# Side-chain substitutions in a minibinder against a putative Kocuria transcription regulator

Target, a putative transcription regulator from Kocuria: MRADARAKRAALQTAGAELFAEQGTDVPLSAVAVRAGVGIGTLYRHFPTRGELYLGVMEAVVEKVEAAAAELETAWDQDPRATWQAAAHELGRLRIGALVEGADPQRKAAFEEAGWDRVLQLRDRLFDRLGALLRRGKEAGLVREDLSPAQFYFGLAVVTRPLPETVTQTMPVDLSWLVGAYFHGLRP

Starting minibinder: GEEEEEEEEALEEGSLFEIVKASVEEEGTEYLSPEELERLIELIQKKFEGKSPSEKFKIYRYFLKQAREVEEAEPEEAKKMLKELIKKLEQ

In silico complex, binder last:
């Protein structure tokens, strides 16, 4: 039972991350339940509001970024180029743009006060972790020295933000090449 | 903003109760007889009757929290929690 509940919550967080990356944070909650393969009652039990789903997804993505960085820690001294490329690949895969956009003060009313404080804490953790990865890339000589942590963070958000589904349905496009172009442009 | 608030308000009347019903049925089917489950749902529906939208949302959160606690509990405790919930609501 507890293992099943944990698995359902994780499935919802994964489905939410995928749908946010594809369509933005305003996707129907029913679509998240369908993607996760669970009942709508299960979704609402874990995430009673859209704001709580956003928080759950953001928590999961931040944890994935932190875990990826930790796994790479010993590799920096051994092969900095491969390590930077692995970090860049993971950041491109996670596509944080929708989450960065969703941490908008205009959306604060969608959260209880403690919930908004949690959004800010998660945003700070993500920003700090991306800054640390950037510093490692600079130390390895793989990233231009004049790029600030804010430029890196918001640049990644811009190139990974979803386009409106109504636009992409009529003109299907895969923009994964843009993430590659972004990281290539960061070279010294 | 205002559009997000409207989405949550659109959930308040009929859809808030229906969401709670779905959530509780998903957890209760394993532990309660069909008759006990039907009784629980009736008692929950009564709690929503005559309430303001703000009160309905508090009731919504309360029952979803109860259902989540049942989901996370071991089977013996989950069954006990559901029967205690019925008893509490009958008071």
């Amino acid at each position: 039972m507890r293992a099943d509940a944990r698995a359902k919550r994780a499935a919802l967080q994964t489905a939410g991350a995928e749908l946010f990356a594809e369509q933005g944070t305003d996707v129907p909650l029913s679509a998240v339940a369908v993607r996760a393969g669970v009942g709508i009652g299960t979704l609402y039990r874990h995430f009673p509001t859209r704001g709580e789903l956003y928080l759950g997804v953001m928590e999961a993505v931040v944890e994935k970024v932190e875990a990826a960085a930790a796994e790479l820690e010993t590799a920096w001294d051994q092969d900095p180029r491969a390590t930077w490329q692995a970090a860049a690949h993971e950041l491109g895969r996670l596509r944080i743009g929708a989450l960065v956009e969703g941490a908008d003060p205009q959306r604060k009313a969608a959260f209880e006060e403690a919930g908004w404080d949690r959004v800010l804490q998660l945003r700070d953790r993500l920003f700090d972790r991306l800054g640390a990865l950037l510093r490692r890339g600079k130390e390895a000589g793989l990233v231009r020295e004049d790029l600030s942590p804010a430029q890196f963070y918001f640049g990644l958000a811009v190139v990974t933000r979803p386009l409106p589904e109504t636009v992409t349905q009529t003109m299907p496009v895969d923009l994964s090449w843009l993430v590659g172009a972004y990281f290539h442009g960061l070279r010294p | 903003g205002e559009e997000e608030e409207e989405e949550e308000e659109a959930l308040e009347e009929g859809s808030l109760f229906e969401i709670v019903k779905a959530s509780v049925e998903e957890e209760g089917t394993e532990y309660l007889s069909p008759e006990e489950l039907e009784r629980l749902i009736e008692l929950i529906q009564k709690k929503f009757e005559g309430k303001s939208p703000s009160e309905k949302f508090k009731i919504y959160r309360y029952f979803l929290k109860q259902a989540r606690e049942v989901e996370e509990a071991e089977p013996e405790e989950a069954k006990k929690m559901l029967k205690e919930l019925i008893k509490k609501l009958e008071q």

The structures and outcomes below were computed, and however plausible, none has been verified by experiment.

## 1. E27Y+E72D

Binder Glu27, in helix 1, formed a salt bridge with target Arg45, while Glu72, in helix 3, grazed target Arg2. The calculation disfavored the mutant relative to the starting design. The binder shifted, with Asp72 meeting target Met1. Tyr27 still lay against Arg45 but could not pair with its charge, which may have contributed.

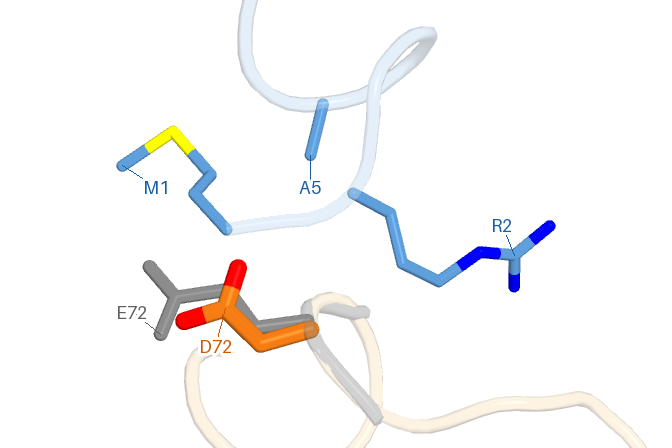
E72D near target Met1, Arg2 and Ala5, with the old side chain gray, the new one orange and target residues blue. Each close-up shows one of several predicted models, with close polar atoms joined by dashes; only those that persist from model to model count as bonds in the text.

## 2. E4D+Y60I+L64E+A73V

In helix 3, binder Tyr60 hydrogen-bonded to the backbone of target Pro48, and Leu64 rested against target Tyr44 and Pro48. In the loops, Glu4 paired with target Arg107 and Ala73 brushed target Met1. This mutant was predicted to weaken binding greatly, and could not be placed reliably. Losing the tyrosine hydroxyl and putting a charge against two rings were plausible causes.

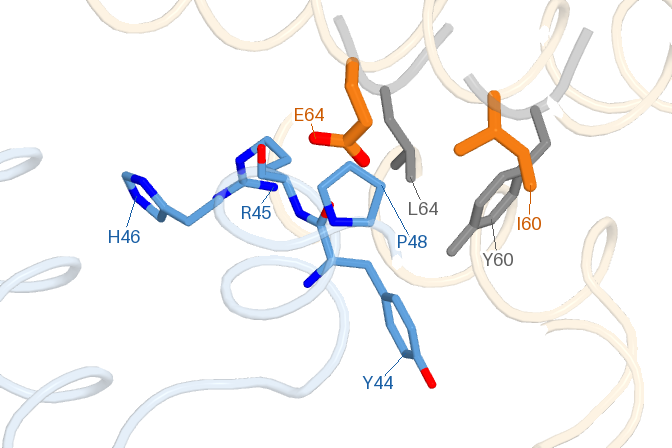
L64E and Y60I beside target Tyr44, Arg45, His46 and Pro48.

## 3. L11F+E26K+E27L+R61M

Binder Glu26, in helix 1, hydrogen-bonded to target Gly41 and Thr42 and, like Glu27, paired with target Arg45. Arg61 formed a salt bridge with target Glu52, and loop residue Leu11 skimmed target Tyr44. The calculation strongly disfavored the mutant and found no dependable binding mode. Lysine cannot accept hydrogen bonds as glutamate does, though the other lost charges may also have mattered.

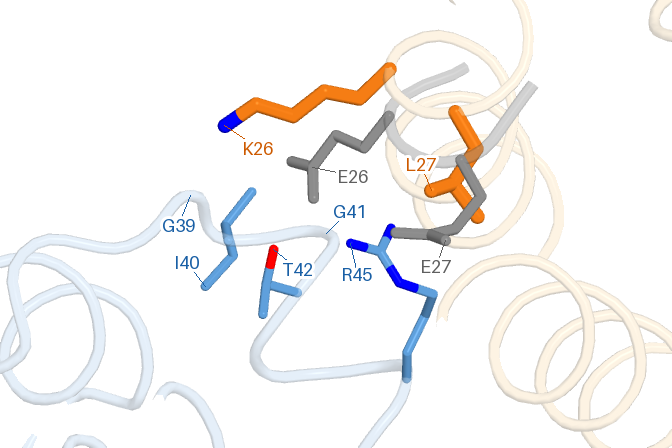
E26K and E27L with target Gly41, Thr42 and Arg45.

## 4. E8N+S23G+Y31F+L64Q

Binder Ser23, in helix 1, touched target Gly41 and hydrogen-bonded to target Arg45, while Leu64 covered target Tyr44 and Pro48. Glu8 and Tyr31 made only glancing contacts. Binding was predicted to weaken. In a shifted pose, Gly23 hardly reached the target, and Gln64 traded nonpolar contact for a hydrogen bond to the Tyr44 backbone. A looser fit at both positions was a likely explanation.

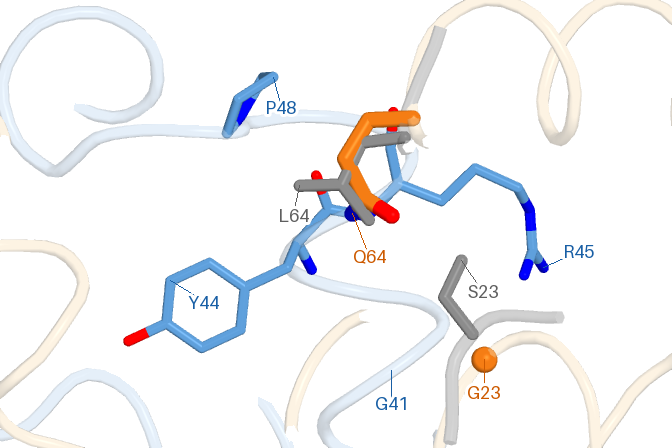
L64Q and S23G near target Gly41, Tyr44, Arg45 and Pro48.

## 5. L64E+A67L

Binder Leu64 lay against target Tyr44 and Pro48, and Ala67, a turn further along, against target Arg45. The pair was heavily disfavored by the calculation. Glu64 hydrogen-bonded to the Arg45 backbone but left both rings, and Leu67 scarcely reached Arg45. The new bond probably could not repay the lost nonpolar contact, although neither substitution was tested alone.

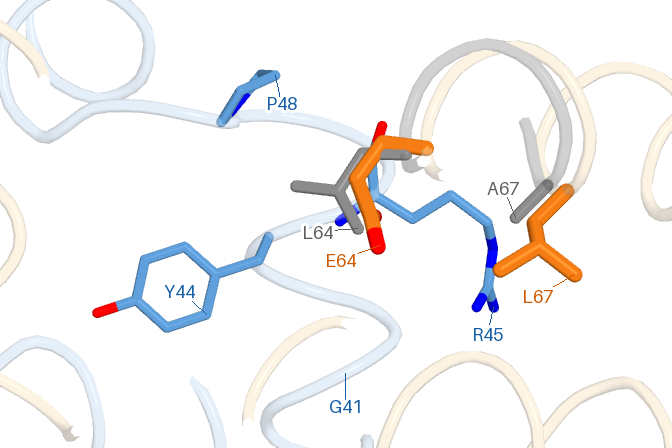
L64E and A67L with target Tyr44, Arg45 and Pro48.

## 6. E6A

Binder Glu6, in the N-terminal loop, had no lasting contact with the target. Predicted binding was essentially unchanged. Ala6 also stayed clear, so there was presumably little to gain or lose. The starting sequence remained the best design so far.

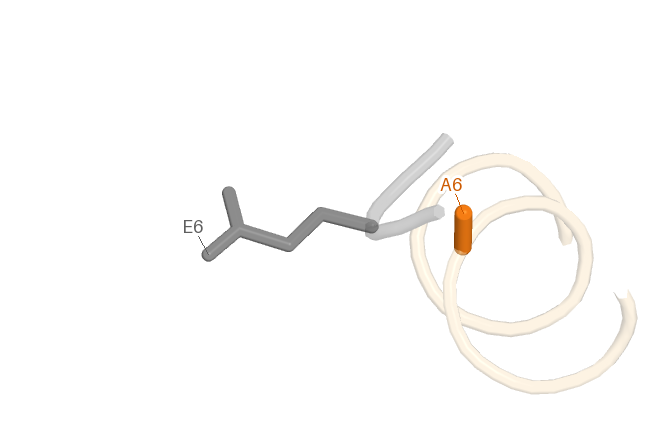
E6A, with the old binder superposed on the new pose and no target residue near enough to show.

## 7. S23A

Binder Ser23 sat against target Gly41 and hydrogen-bonded to target Arg45 through both backbone and side chain. The calculation favored alanine, and this mutant became the best design so far. In a shifted pose, Ala23 kept the backbone bond and nestled against both residues. The hydroxyl thus seemed dispensable, and alanine's preference for helices may have helped.

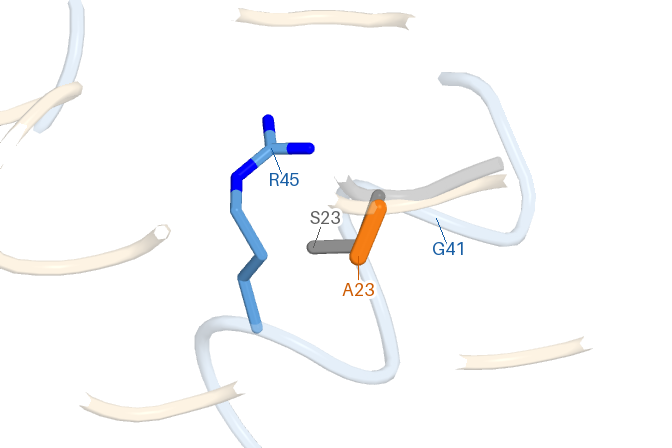
S23A beside target Gly41 and Arg45.

## 8. E26R

Binder Glu26 hydrogen-bonded to the backbones of target Gly41 and Thr42 and to the Thr42 side chain, and paired with target Arg45. Arginine was predicted to weaken binding sharply, leaving no credible placement. Backbone NH groups near the start of a helix suit a carboxylate. Arginine probably failed to satisfy them while bringing positive charge toward Arg45.

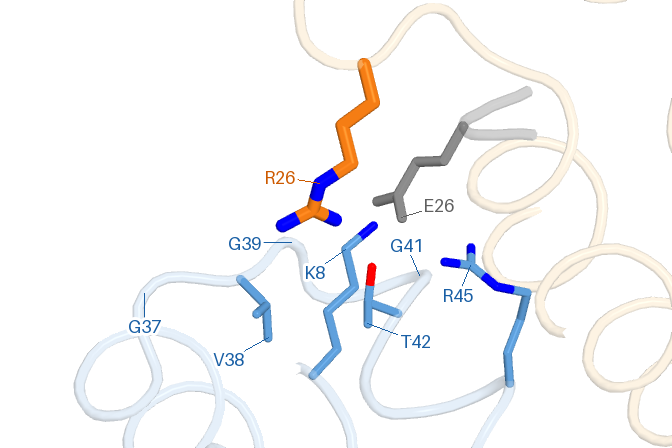
E26R, superposed on the earlier design's pose, near target Lys8, Gly41, Thr42 and Arg45.

## 9. E4D+E26R+E27N+E71M

Binder Glu26, Glu27 and Glu71 all formed salt bridges with target Arg45. Glu71, in helix 3, also touched target Ala5 and hydrogen-bonded to target His46, whereas Glu4 now had no persistent partner. The mutant was strongly disfavored, and the calculation could not settle on a complex. E26R had done as much alone, so little could be learned about its companions.

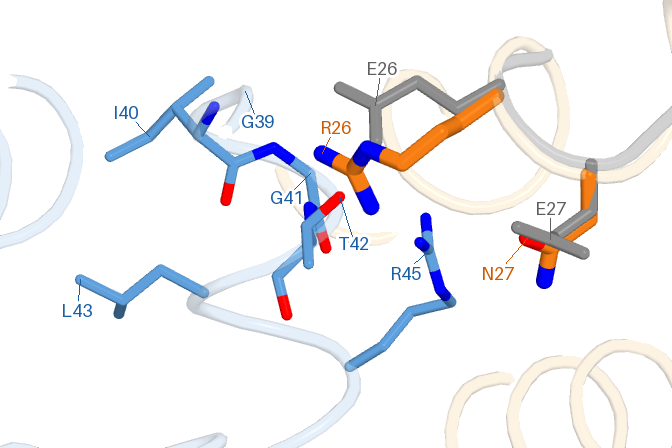
E26R and E27N, superposed on the earlier design's pose, with target Gly41, Thr42 and Arg45.

## 10. E27Y+L64I

Binder Glu27 paired with target Arg45, and Leu64 contacted target Tyr44 and Pro48. A large weakening of binding was predicted. Tyr27 and Ile64 kept the same neighbors, but the salt bridge disappeared and binder Glu71 no longer rested against target His46. These changes hardly explained so large an effect. The bulk of tyrosine or the branching of isoleucine may have fitted poorly.

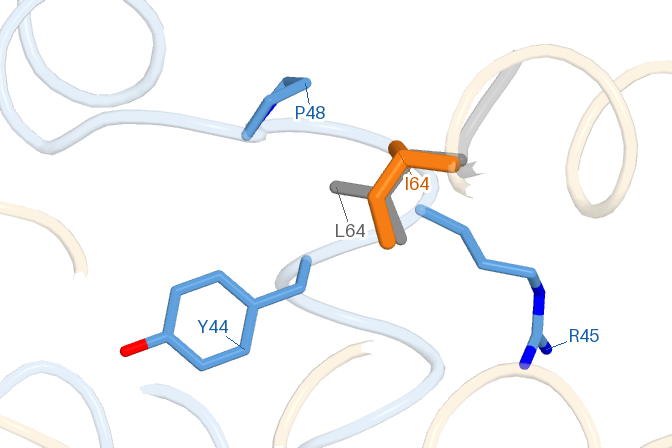
L64I beside target Tyr44, Arg45 and Pro48.

## 11. A23S+R68L

Binder Ala23 touched target Gly41 and Arg45. Arg68, in helix 3, lay against target Arg45 and His46, close to the like charge of target Arg9. The mutant was predicted to strengthen binding and became the best design so far. Ser23 kept alanine's contacts, and Leu68 kept arginine's without the nearby clash of charges. Because serine restored the starting residue, the advance over the starting design belonged to R68L, probably through relief of repulsion.

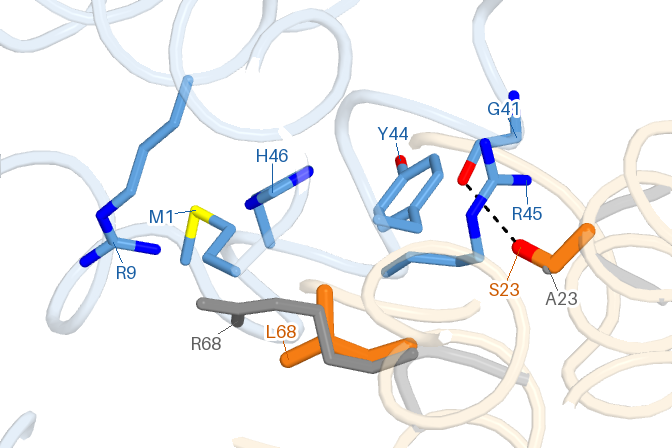
A23S and R68L with target Arg9, Gly41, Arg45 and His46.

## 12. E27R

Binder Glu27 lay against target Arg45 and paired with its charge. The calculation disfavored the reversal by a wide margin. Arg27 still touched Arg45, but now sat among the positive charges of that residue and target Arg2 and Lys8, making repulsion the likely cause.

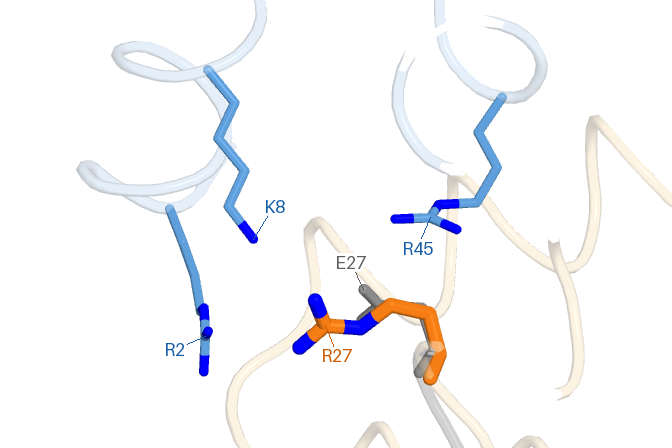
E27R among target Arg2, Lys8 and Arg45.

## 13. E27G

This substitution removed the binder's Glu27 side chain, and with it a salt bridge to target Arg45. Predicted binding stayed about the same, and glutamate was retained. The binder shifted, Gly27 made only slight contact with Arg45, and binder Glu71 found a salt bridge with target Lys8, perhaps in compensation. Avoiding positive charge at position 27 therefore seemed more important than keeping its salt bridge.

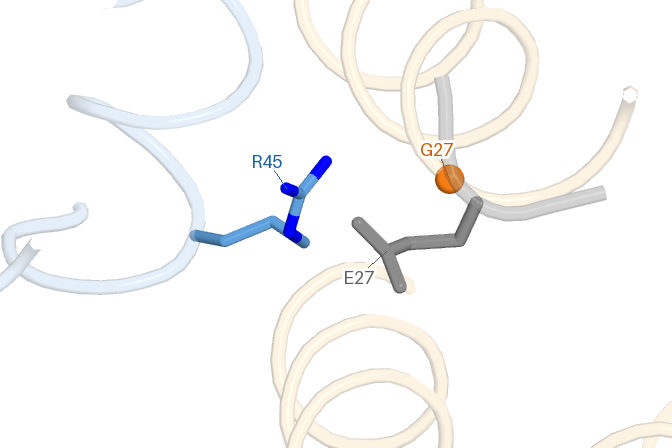
E27G beside target Arg45.

## 14. E2A+A10V+L16F+A67M

Binder Ala67 touched target Arg45, and loop residue Glu2 touched target Ala109. Ala10 and Leu16 had no lasting target contacts. The calculation favored this mutant, and all four substitutions entered the best design so far.

Met67 lay along Arg45, while the other new residues stayed off the target. Binder Glu13 gained hydrogen bonds to target Tyr44 and the Ser30 backbone, plus contact with target Ile40, although binder Glu26 lost its salt bridge to Arg45. A better-seated loop may have accounted for the gain, but no single substitution could be credited.

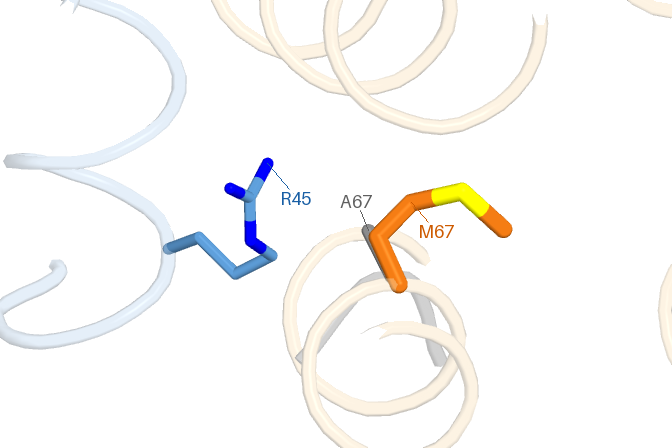
A67M beside target Arg45.

## 15. E13I+I19V+E71I+E74K

Binder Glu13 hydrogen-bonded to target Ser30 and Tyr44, and Ile19, in helix 1, leaned on Tyr44. Glu71 engaged target Arg45 and His46, while Glu74 grazed target Met1 and Arg2. Binding was predicted to weaken severely, and no trustworthy pose emerged. Isoleucine could reproduce neither glutamate's polar side-chain contacts, a likely cost alongside the new lysine near Arg2.

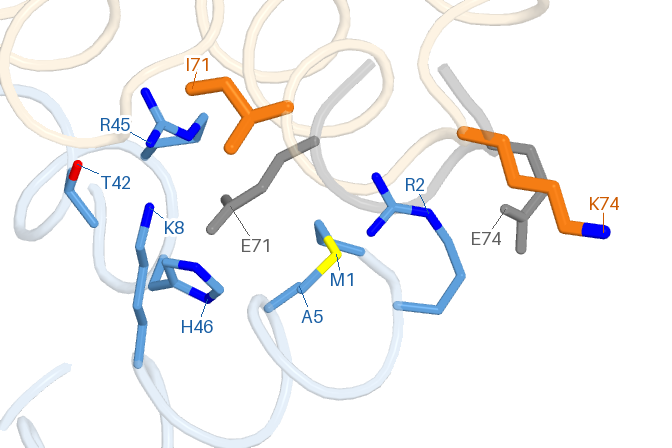
E71I and E74K, superposed on the earlier design's pose, near target Arg2, Arg45 and His46.

## 16. E12Y+S23Q+M67Q+A73D

Binder loop residue Glu12 paired with target Arg50 and hydrogen-bonded to the backbone of target Leu29. Ser23 and Met67 contacted target Arg45, and the Ala73 backbone bonded to target Arg2. The calculation strongly disfavored the combination and left its position uncertain. Tyrosine may have loosened the loop, or glutamine may have crowded position 23, close against target Gly41.

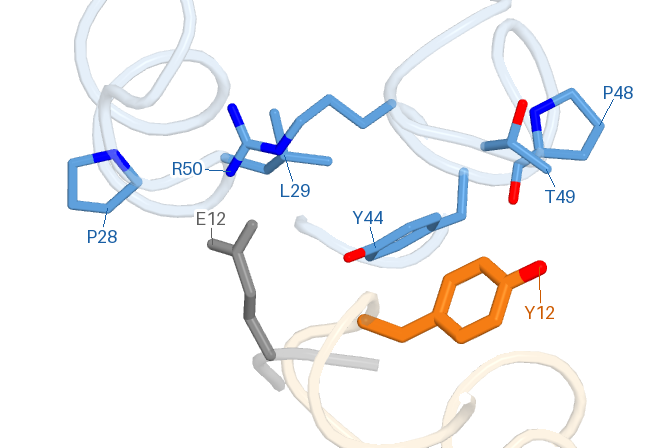
E12Y, superposed on the earlier design's pose, near target Leu29, Tyr44 and Arg50.

## 17. M67E

Binder Met67 rested against target Arg45. The calculation showed no clear preference, so methionine stayed. Glu67 made the same contact without forming a salt bridge, suggesting that an opposite charge nearby was not enough in itself to help.

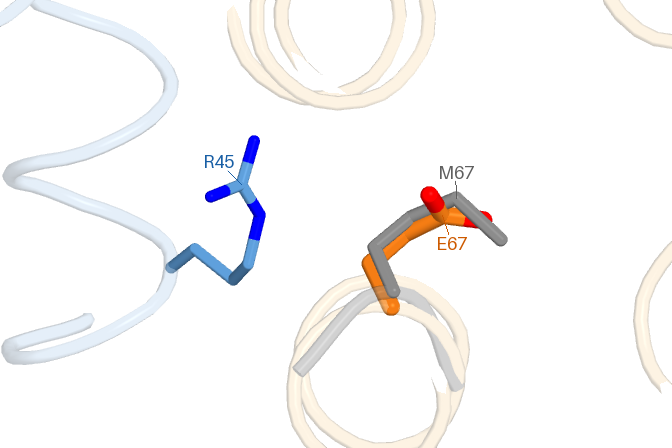
M67E beside target Arg45.

## 18. E13Q+E27L+L64R+E74R

Binder Glu13 bonded to target Ser30 and Tyr44, Glu27 paired with target Arg45, and Leu64 contacted target Tyr44, Arg45 and Pro48. Glu74 lightly touched the target's N-terminus. The mutant was predicted to bind far more weakly. Gln13 lost its hydrogen bonds, Leu27 lacked the salt bridge, Arg64 left Tyr44, and Arg74 found no partner. Binder Glu12, Phe57 and Tyr60 also lost interactions. The more positive charge probably suited this arginine-rich surface poorly.

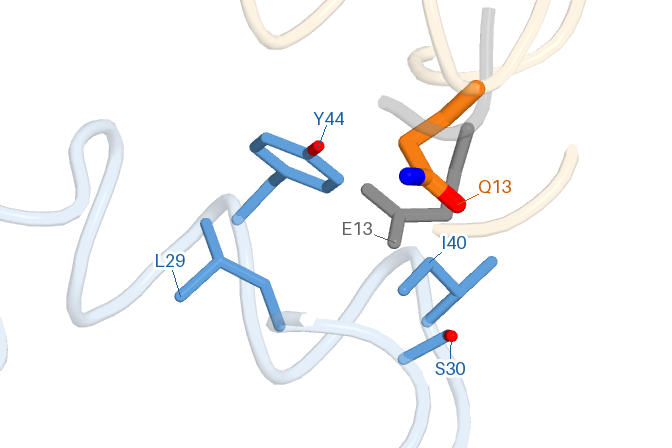
E13Q with target Leu29, Ser30, Ile40 and Tyr44.

## What the predictions favor against this target

Mutant 14 was the best design overall, carrying E2A+A10V+L16F+A67M+R68L relative to the start. Its interface was modelled with confidence, and it was predicted to bind far more strongly than the starting design.

Final minibinder: GAEEEEEEEVLEEGSFFEIVKASVEEEGTEYLSPEELERLIELIQKKFEGKSPSEKFKIYRYFLKQMLEVEEAEPEEAKKMLKELIKKLEQ

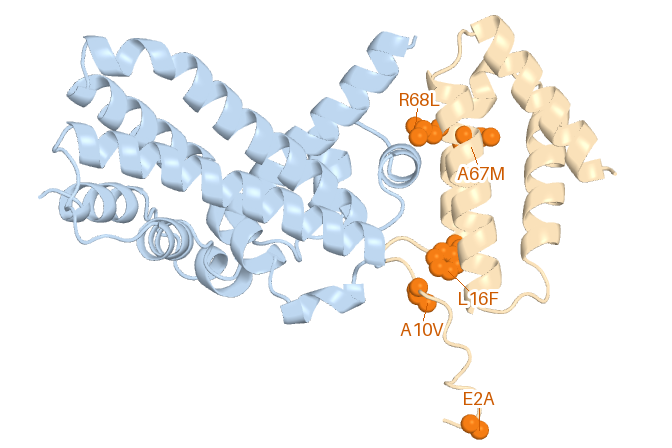
The final complex, with the target pale blue, the binder pale orange and side chains that differ from the start as orange spheres.

The predictions favored acidic and nonpolar groups arranged around target Tyr44 and Arg45. The clearest requirement was binder Glu26, a hydrogen-bond acceptor for target Gly41 and Thr42. Binder Glu71 engaged target Arg45 and His46, and Glu12 and Glu13 tied the loop to target Leu29, Ser30, Tyr44 and Arg50, though these glutamates were replaced only in combinations.

Position 23 appeared to suit a small residue, alanine or serine, and position 68 favored leucine over arginine. Binder Ile19, Tyr60 and Leu64 covered target Tyr44 and Pro48, flanked by Phe57 against target Thr49 and Arg61 paired with target Glu52. Every mutant that replaced Leu64 was disfavored, although each had other substitutions. Position 67 accepted methionine or glutamate, and position 27 tolerated glycine.

Above all, the predictions argued against positive charge at binder positions 26, 27 and 68. More tentatively, they discouraged polar residues at 64, bulky ones at 23 and 27, and removal of the glutamates that held the loop and helix 3 against the target.